# Mutating a nanobody against an IrrE N-terminal-like domain

The target is an IrrE N-terminal-like domain-containing protein from Pseudomonadaceae.

Target sequence: MTTPNEANHYDMRGHRVPAMSPSEIDFIAGRICKIFKLSRQSFSVQKIGTFINDLEENGIFIDCIDNDEWMMEDIARAMVDPQKGFIYMPEWMYEKLNRSDPEAVRIFLHELGHIFLCHRAMLHFSDTKGVLEEDSEWQADEFADSIIRKLKLRAPGAQLELKYF

Starting nanobody, numbered sequentially rather than by an antibody scheme: EVQLVESGGGLVQTGDSLRLSCAASGSSSPGALPAWFRQAPGKQRELVARVFREILPLYADFAKVRFTISRDTAKQTVYLQMSSLRPEDTAVYYCAVFSYGSEYWGQGTQVTVSS

Here is the predicted structure of the unmutated complex.
Amino acid sequence: MTTPNEANHYDMRGHRVPAMSPSEIDFIAGRICKIFKLSRQSFSVQKIGTFINDLEENGIFIDCIDNDEWMMEDIARAMVDPQKGFIYMPEWMYEKLNRSDPEAVRIFLHELGHIFLCHRAMLHFSDTKGVLEEDSEWQADEFADSIIRKLKLRAPGAQLELKYF
Amino acid sequence: EVQLVESGGGLVQTGDSLRLSCAASGSSSPGALPAWFRQAPGKQRELVARVFREILPLYADFAKVRFTISRDTAKQTVYLQMSSLRPEDTAVYYCAVFSYGSEYWGQGTQVTVSS
Repeated sequence: MTTPNEANHYDMRGHRVPAMSPSEIDFIAGRICKIFKLSRQSFSVQKIGTFINDLEENGIFIDCIDNDEWMMEDIARAMVDPQKGFIYMPEWMYEKLNRSDPEAVRIFLHELGHIFLCHRAMLHFSDTKGVLEEDSEWQADEFADSIIRKLKLRAPGAQLELKYF
Repeated sequence: EVQLVESGGGLVQTGDSLRLSCAASGSSSPGALPAWFRQAPGKQRELVARVFREILPLYADFAKVRFTISRDTAKQTVYLQMSSLRPEDTAVYYCAVFSYGSEYWGQGTQVTVSS
């Protein structure tokens, strides 16, 4: 006897959107890499600014918010208006992005995923039950991870550093 | 700095086709391409289509099969070709350009699809 209750419930992290398979997302990610001529070097400290400028020429902007004015620090490290193509982040996050920090790069690619997958702005949390592939946050994660895989970027937490706690 | 003028709207019947145009002026550089948005009565304004790098069209799900965005660079004009129109496509259609710190919107063109 199947236990449908264990298989039925996926709590949506984001807005419910039309389902996209991992292969559909991977195809779009691959097209973005080709169109912007992205390589691992594109995300280096030396070249990340060039990629950001290319995005601006295509109507995608990072709006850097003063650290004191960022009112979402407990909830989000970046936000996006995907239909207008604006990514919002606090100054400290933008600084990490410009230093090619792996976590900042992944967060940035996640927000780009919302734009390139044509998601709509998050206006409120919905108590909508659905499946994983209908979750806009999962789709944006899959987009980011697809680019990271394709370009062999450093994964968050993979960099070895000395820890002083 | 950028002026956008939409044209081509009107009253059509279900199943008809219609081509919208967005003419851009007042800019000395090519800049970002205009995107198409629409707003139906009582609804939020929603993205219909945009083009990245002149070769990657992105469409909202309702538009993927039936609508095509294209550009005439010489005329600084972006088009939205709409096919197989349905009553739910009835809306004011806007073109828009987003620049750092600025948004530019046209006044909109009404599309009405009767059954």

All structures and binding effects here are computed, and it would take experiments to confirm them.

## CDR3 and target K84

The first step is F98L in CDR3, where the binder's phenylalanine rests against target K84 and F86. Predicted affinity falls sharply, and the variant cannot be placed reliably on the target. Leucine is still hydrophobic, so the ring's size or flat shape may be what matters.

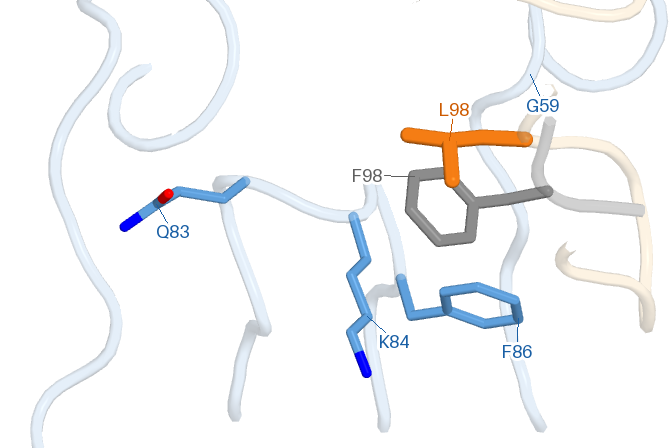
F98L overlaid on the earlier pose near target G59, Q83, K84 and F86, with the old side chain gray, the new one orange and target residues blue. Dashes in these pictures mark polar contacts in a single prediction; some don't hold up in repeat predictions, and the text doesn't count them.

F98Q replaces the same ring, and its contacts with target K84 and F86, with a polar amide. This variant ranks far lower than the starting design. Again no dependable binding pose emerges, and glutamine is probably a poor substitute for a broad nonpolar face.

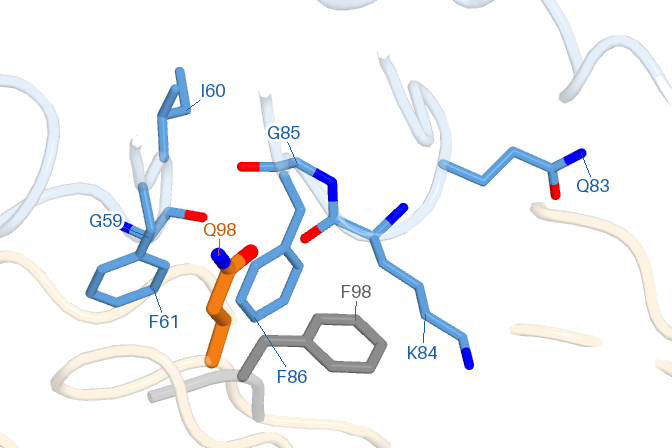
F98Q overlaid on the earlier pose, with target residues including F61, K84 and F86.

Next comes E103Y, at a CDR3 glutamate that forms a salt bridge with target K84. The result is a much poorer predicted binder, so the starting design remains the running best. The variant's placement is uncertain, but tyrosine lacks the negative charge that complements lysine, a plausible cause of the loss.

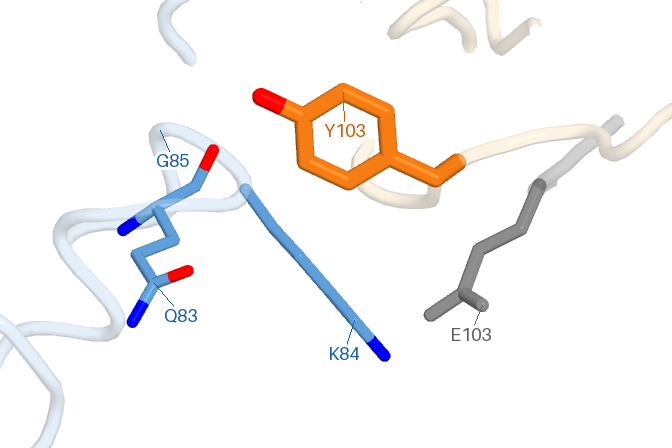
E103Y overlaid on the earlier pose beside target Q83, K84 and G85.

## CDR2 and the helix around target I35

L56M changes a CDR2 leucine that touches target I35. The variant is predicted to bind much more tightly and becomes the running best. Methionine keeps I35 and also reaches R31 and I32 on the same target helix, while binder A32 gains a contact with target N58. The longer, unbranched side chain likely follows the helix surface better.

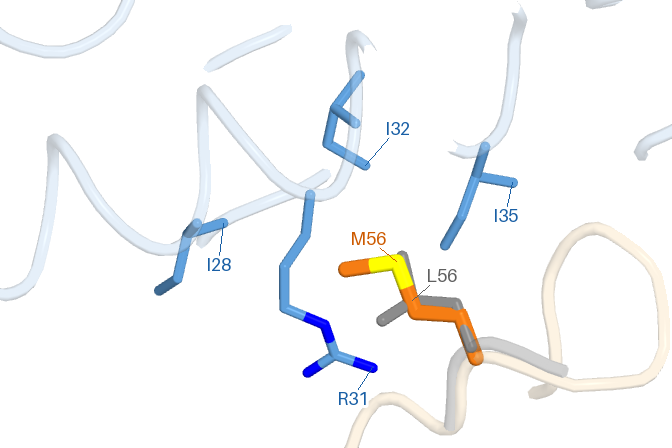
L56M beside target I28, R31, I32 and I35.

## The CDR3 phenylalanine

With M56 carried forward, F98R puts a positive charge in place of the ring, which in this design leans on target K84. The predicted effect is strongly negative. There is no trustworthy pose to inspect, though repulsion from K84 could contribute. Since leucine and glutamine also fare badly, loss of the aromatic ring is the simplest shared explanation.

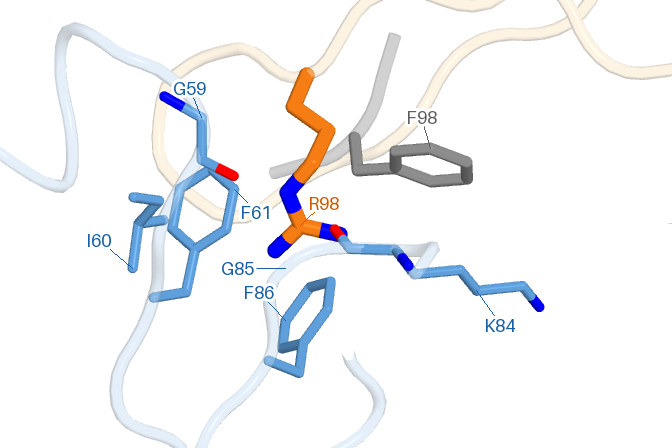
F98R overlaid on the earlier pose, with target residues including F61, K84 and F86.

## CDR2 across the target helices

F52Y adds a hydroxyl to a binder ring that sits against target I60 and F116. It ranks lower than the running best. Tyrosine touches the same residues, so the contacts alone do not explain the drop, although a polar group may be costly among these nonpolar neighbors.

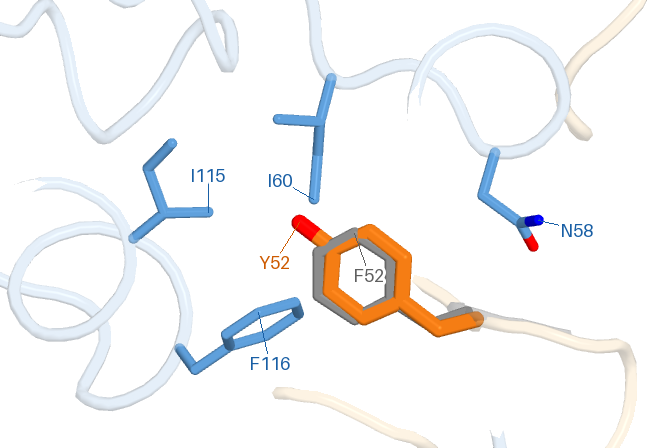
F52Y among target N58, I60, I115 and F116.

Y59V shrinks a CDR2 tyrosine that only grazes target C118. Predicted affinity falls steeply. Valine grazes C118 too, and elsewhere binder E103 loses its packing against target K84. The local contacts do not account for so large an effect; perhaps the tyrosine supports the nanobody's own structure.

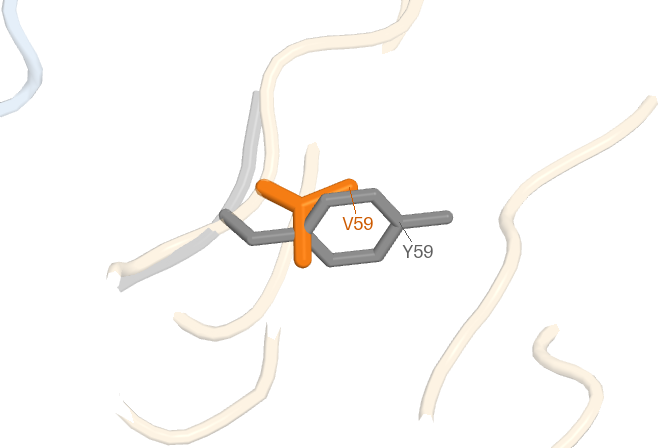
Y59V, with no target residue near enough to be drawn.

The next mutation is R53Q. The binder's arginine touches target I35, F36 and N58, forms a salt bridge with D54, and hydrogen bonds to the I35 backbone, while its own backbone bonds to N58. Predicted affinity is essentially unchanged, and the mutation is not kept. Glutamine retains only packing against N58, and binder A32 loses its contacts with target E57 and N58. The contacts leave it unclear why these losses cost so little.

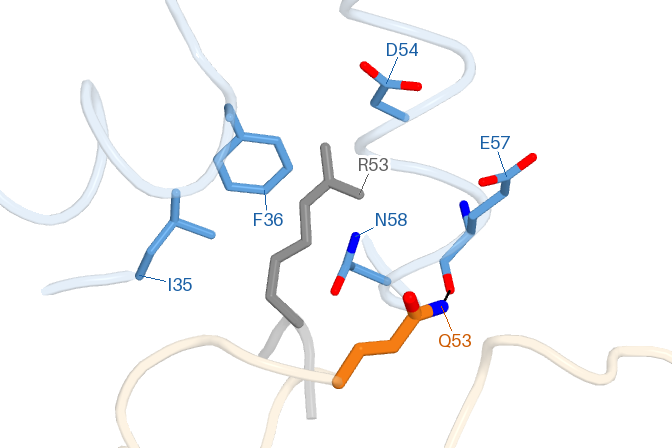
R53Q near target I35, F36, D54, E57 and N58.

F52I exchanges the ring lying against target I60 and F116 for a smaller, branched hydrocarbon. This is a better predicted binder, and it takes over as the running best. Isoleucine keeps target F116 and trades I60 for F36. Taken with F52Y, this suggests that the site suits a compact nonpolar side chain and does not need an aromatic one.

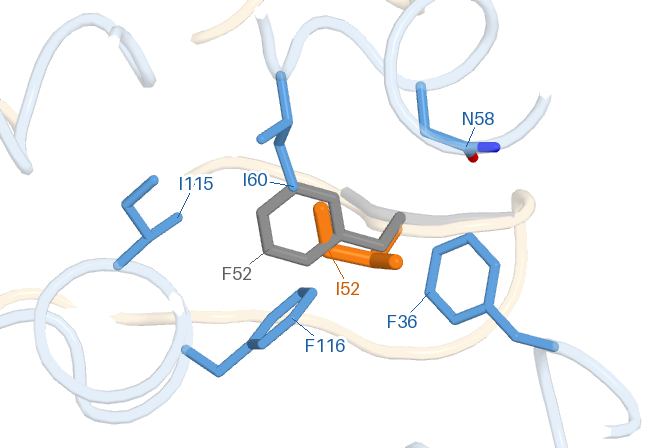
F52I among target F36, N58, I60, I115 and F116.

In the design carrying I52 and M56, M56G removes the side chain that spans target R31, I32 and I35. The variant is predicted to bind far more weakly. Glycine makes no lasting contact with the target. Binder I55 picks up target I32 and F36, but binder I52 shifts from F36 to N58, and binder A32 lets go of E57 and N58. These rearrangements apparently cannot replace the methionine's packing, and glycine may also loosen the loop.

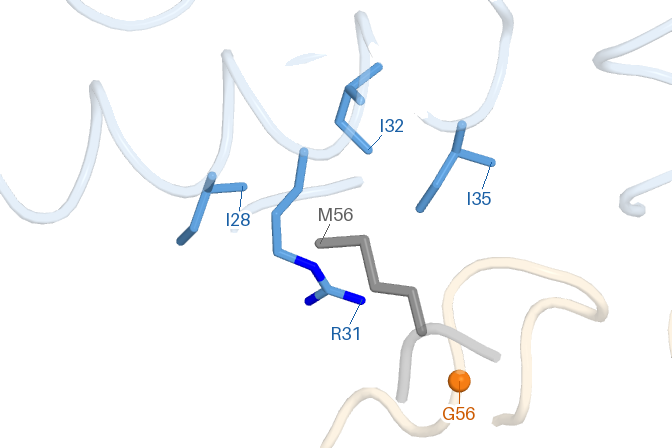
M56G beside target I28, R31, I32 and I35.

M56V puts a short, branched side chain in place of the same methionine on target R31, I32 and I35. It ranks far below the running best. Valine reaches only I35. The backbone hydrogen bond between binder A32 and target E57 disappears, as does a salt bridge between binder E46 and target R120. Leucine, valine and glycine all trail methionine, which points to reach as well as hydrophobicity.

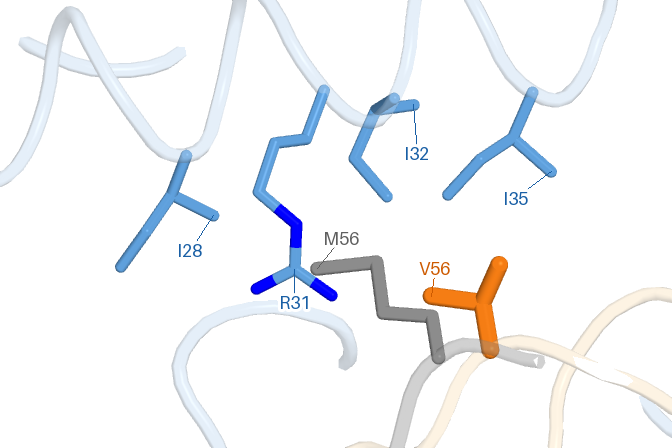
M56V beside target I28, R31, I32 and I35.

R53K keeps the positive charge at the position that pairs with target D54 and touches I35, F36 and N58. Predicted affinity rises, and K53 joins I52 and M56 in the running best. Lysine preserves the salt bridge, the packing and the backbone bond to N58, giving up the hydrogen bond to I35. Binder I52 now also touches target I35, and binder R50 swaps a hydrogen bond from the backbone of target Q83 to that of N58. The slimmer charged group may let the loop settle more snugly.

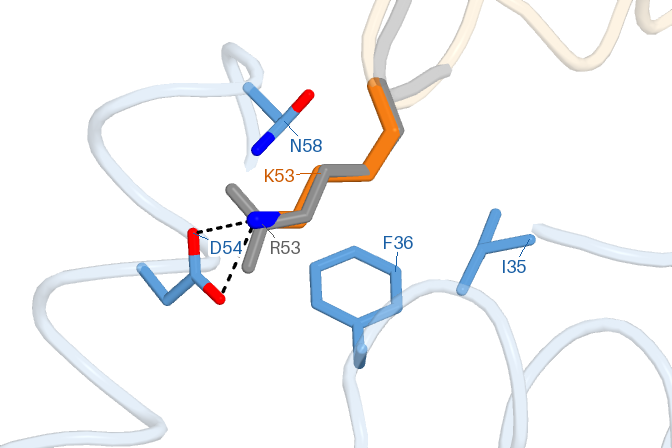
R53K near target I35, F36, D54 and N58.

K53N substitutes a short, neutral amide for the lysine that bridges to target D54 and lies along I35, F36 and N58. The predicted effect is negative, so lysine stays. Asparagine touches I35, hydrogen bonds to its backbone and keeps the backbone bond to N58. However, the salt bridge and the packing against F36 and N58 are gone, and binder I52 loses target I35. Lost reach and charge may both contribute, though the neutral outcome of R53Q argues against charge alone.

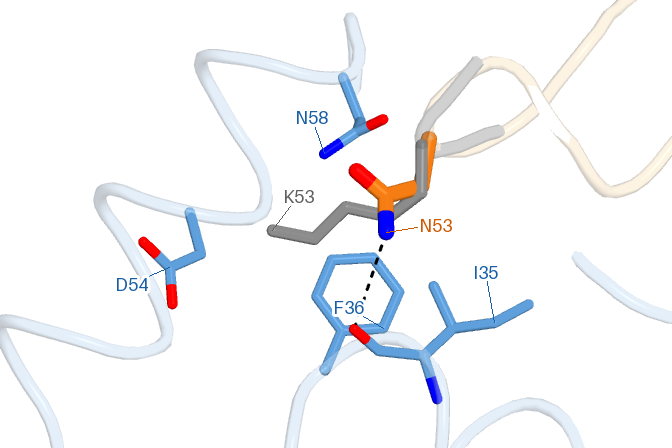
K53N near target I35, F36, D54 and N58.

## The CDR1 and CDR3 edges

G31N adds a side chain to a CDR1 glycine that only brushes target E57. The variant ranks about level with the running best and is not carried forward. Asparagine makes similarly faint contact, so this position probably lies too far out for the amide to matter.

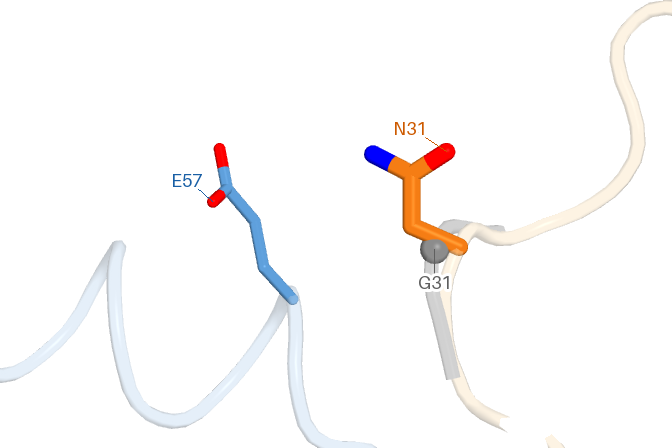
G31N beside target E57.

S99D introduces a negative charge at a CDR3 serine in marginal contact with target F61 and F86. Predicted affinity holds roughly steady, and serine is retained. Aspartate stays at the fringe of both rings, while binder R50 loses its hydrogen bond to the target N58 backbone. The new charge seems to find no partner.

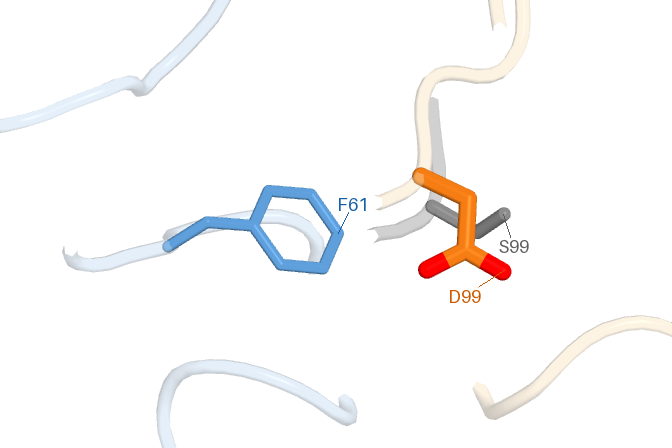
S99D beside target F61.

## The base of CDR2

R50S shortens a binder arginine that hydrogen bonds to the backbone of target N58 and G59. This gives a far poorer predicted binder, leaving the running best unchanged. The variant has no reliable pose. Serine is probably too short to reach those backbone groups, whose bonds to arginine may help orient the nanobody.

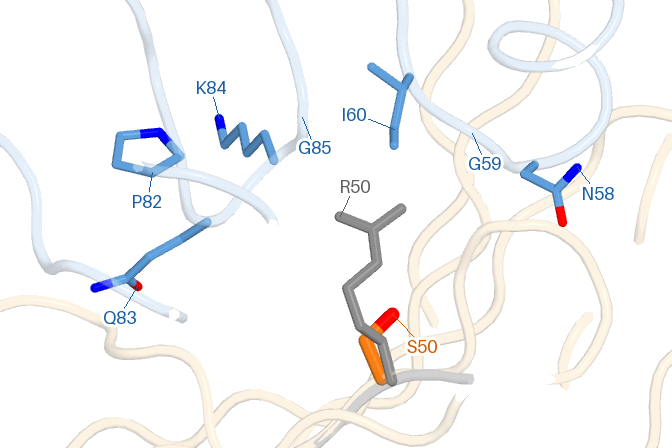
R50S overlaid on the earlier pose, with target residues including N58, G59 and Q83.

## The whole interface

The best design overall is F52I/R53K/L56M, which is predicted to bind much more tightly than the starting nanobody and has a confidently modelled interface.

Final sequence: EVQLVESGGGLVQTGDSLRLSCAASGSSSPGALPAWFRQAPGKQRELVARVIKEIMPLYADFAKVRFTISRDTAKQTVYLQMSSLRPEDTAVYYCAVFSYGSEYWGQGTQVTVSS

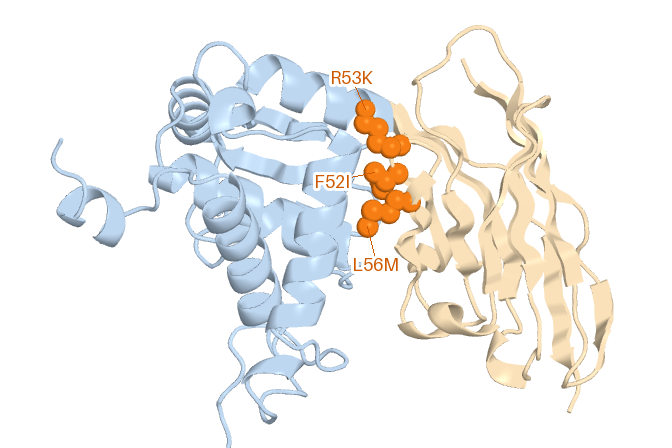
The final complex, with the target pale blue, the binder pale orange and the side chains of F52I/R53K/L56M as orange spheres.

The predictions favor a CDR2 that fits closely against the target's helices. That means a long, flexible, nonpolar side chain at binder position 56 to span target R31, I32 and I35, and a compact hydrophobic one at 52 against I35, F36 and F116. Lysine is favored at 53, where it combines packing with a salt bridge to target D54, and arginine at 50, where it reaches the target backbone.

In CDR3, they favor an aromatic ring at 98 against target K84 and F86, and an acidic residue at 103 to pair with K84. Binder F37 and L47 on target Q83, and binder Y100 on target F61, also belong to the modelled interface, but their preferences are untested.

The changes to avoid, by these predictions, are shortening 50 or 56, placing tyrosine at 52 or 103 or asparagine at 53, and removing the ring at 98. The mutations tried at peripheral positions 31 and 99 offer no gain. Slight contact does not make a residue safe to change, however, and the predictions strongly favor keeping binder Y59 over valine.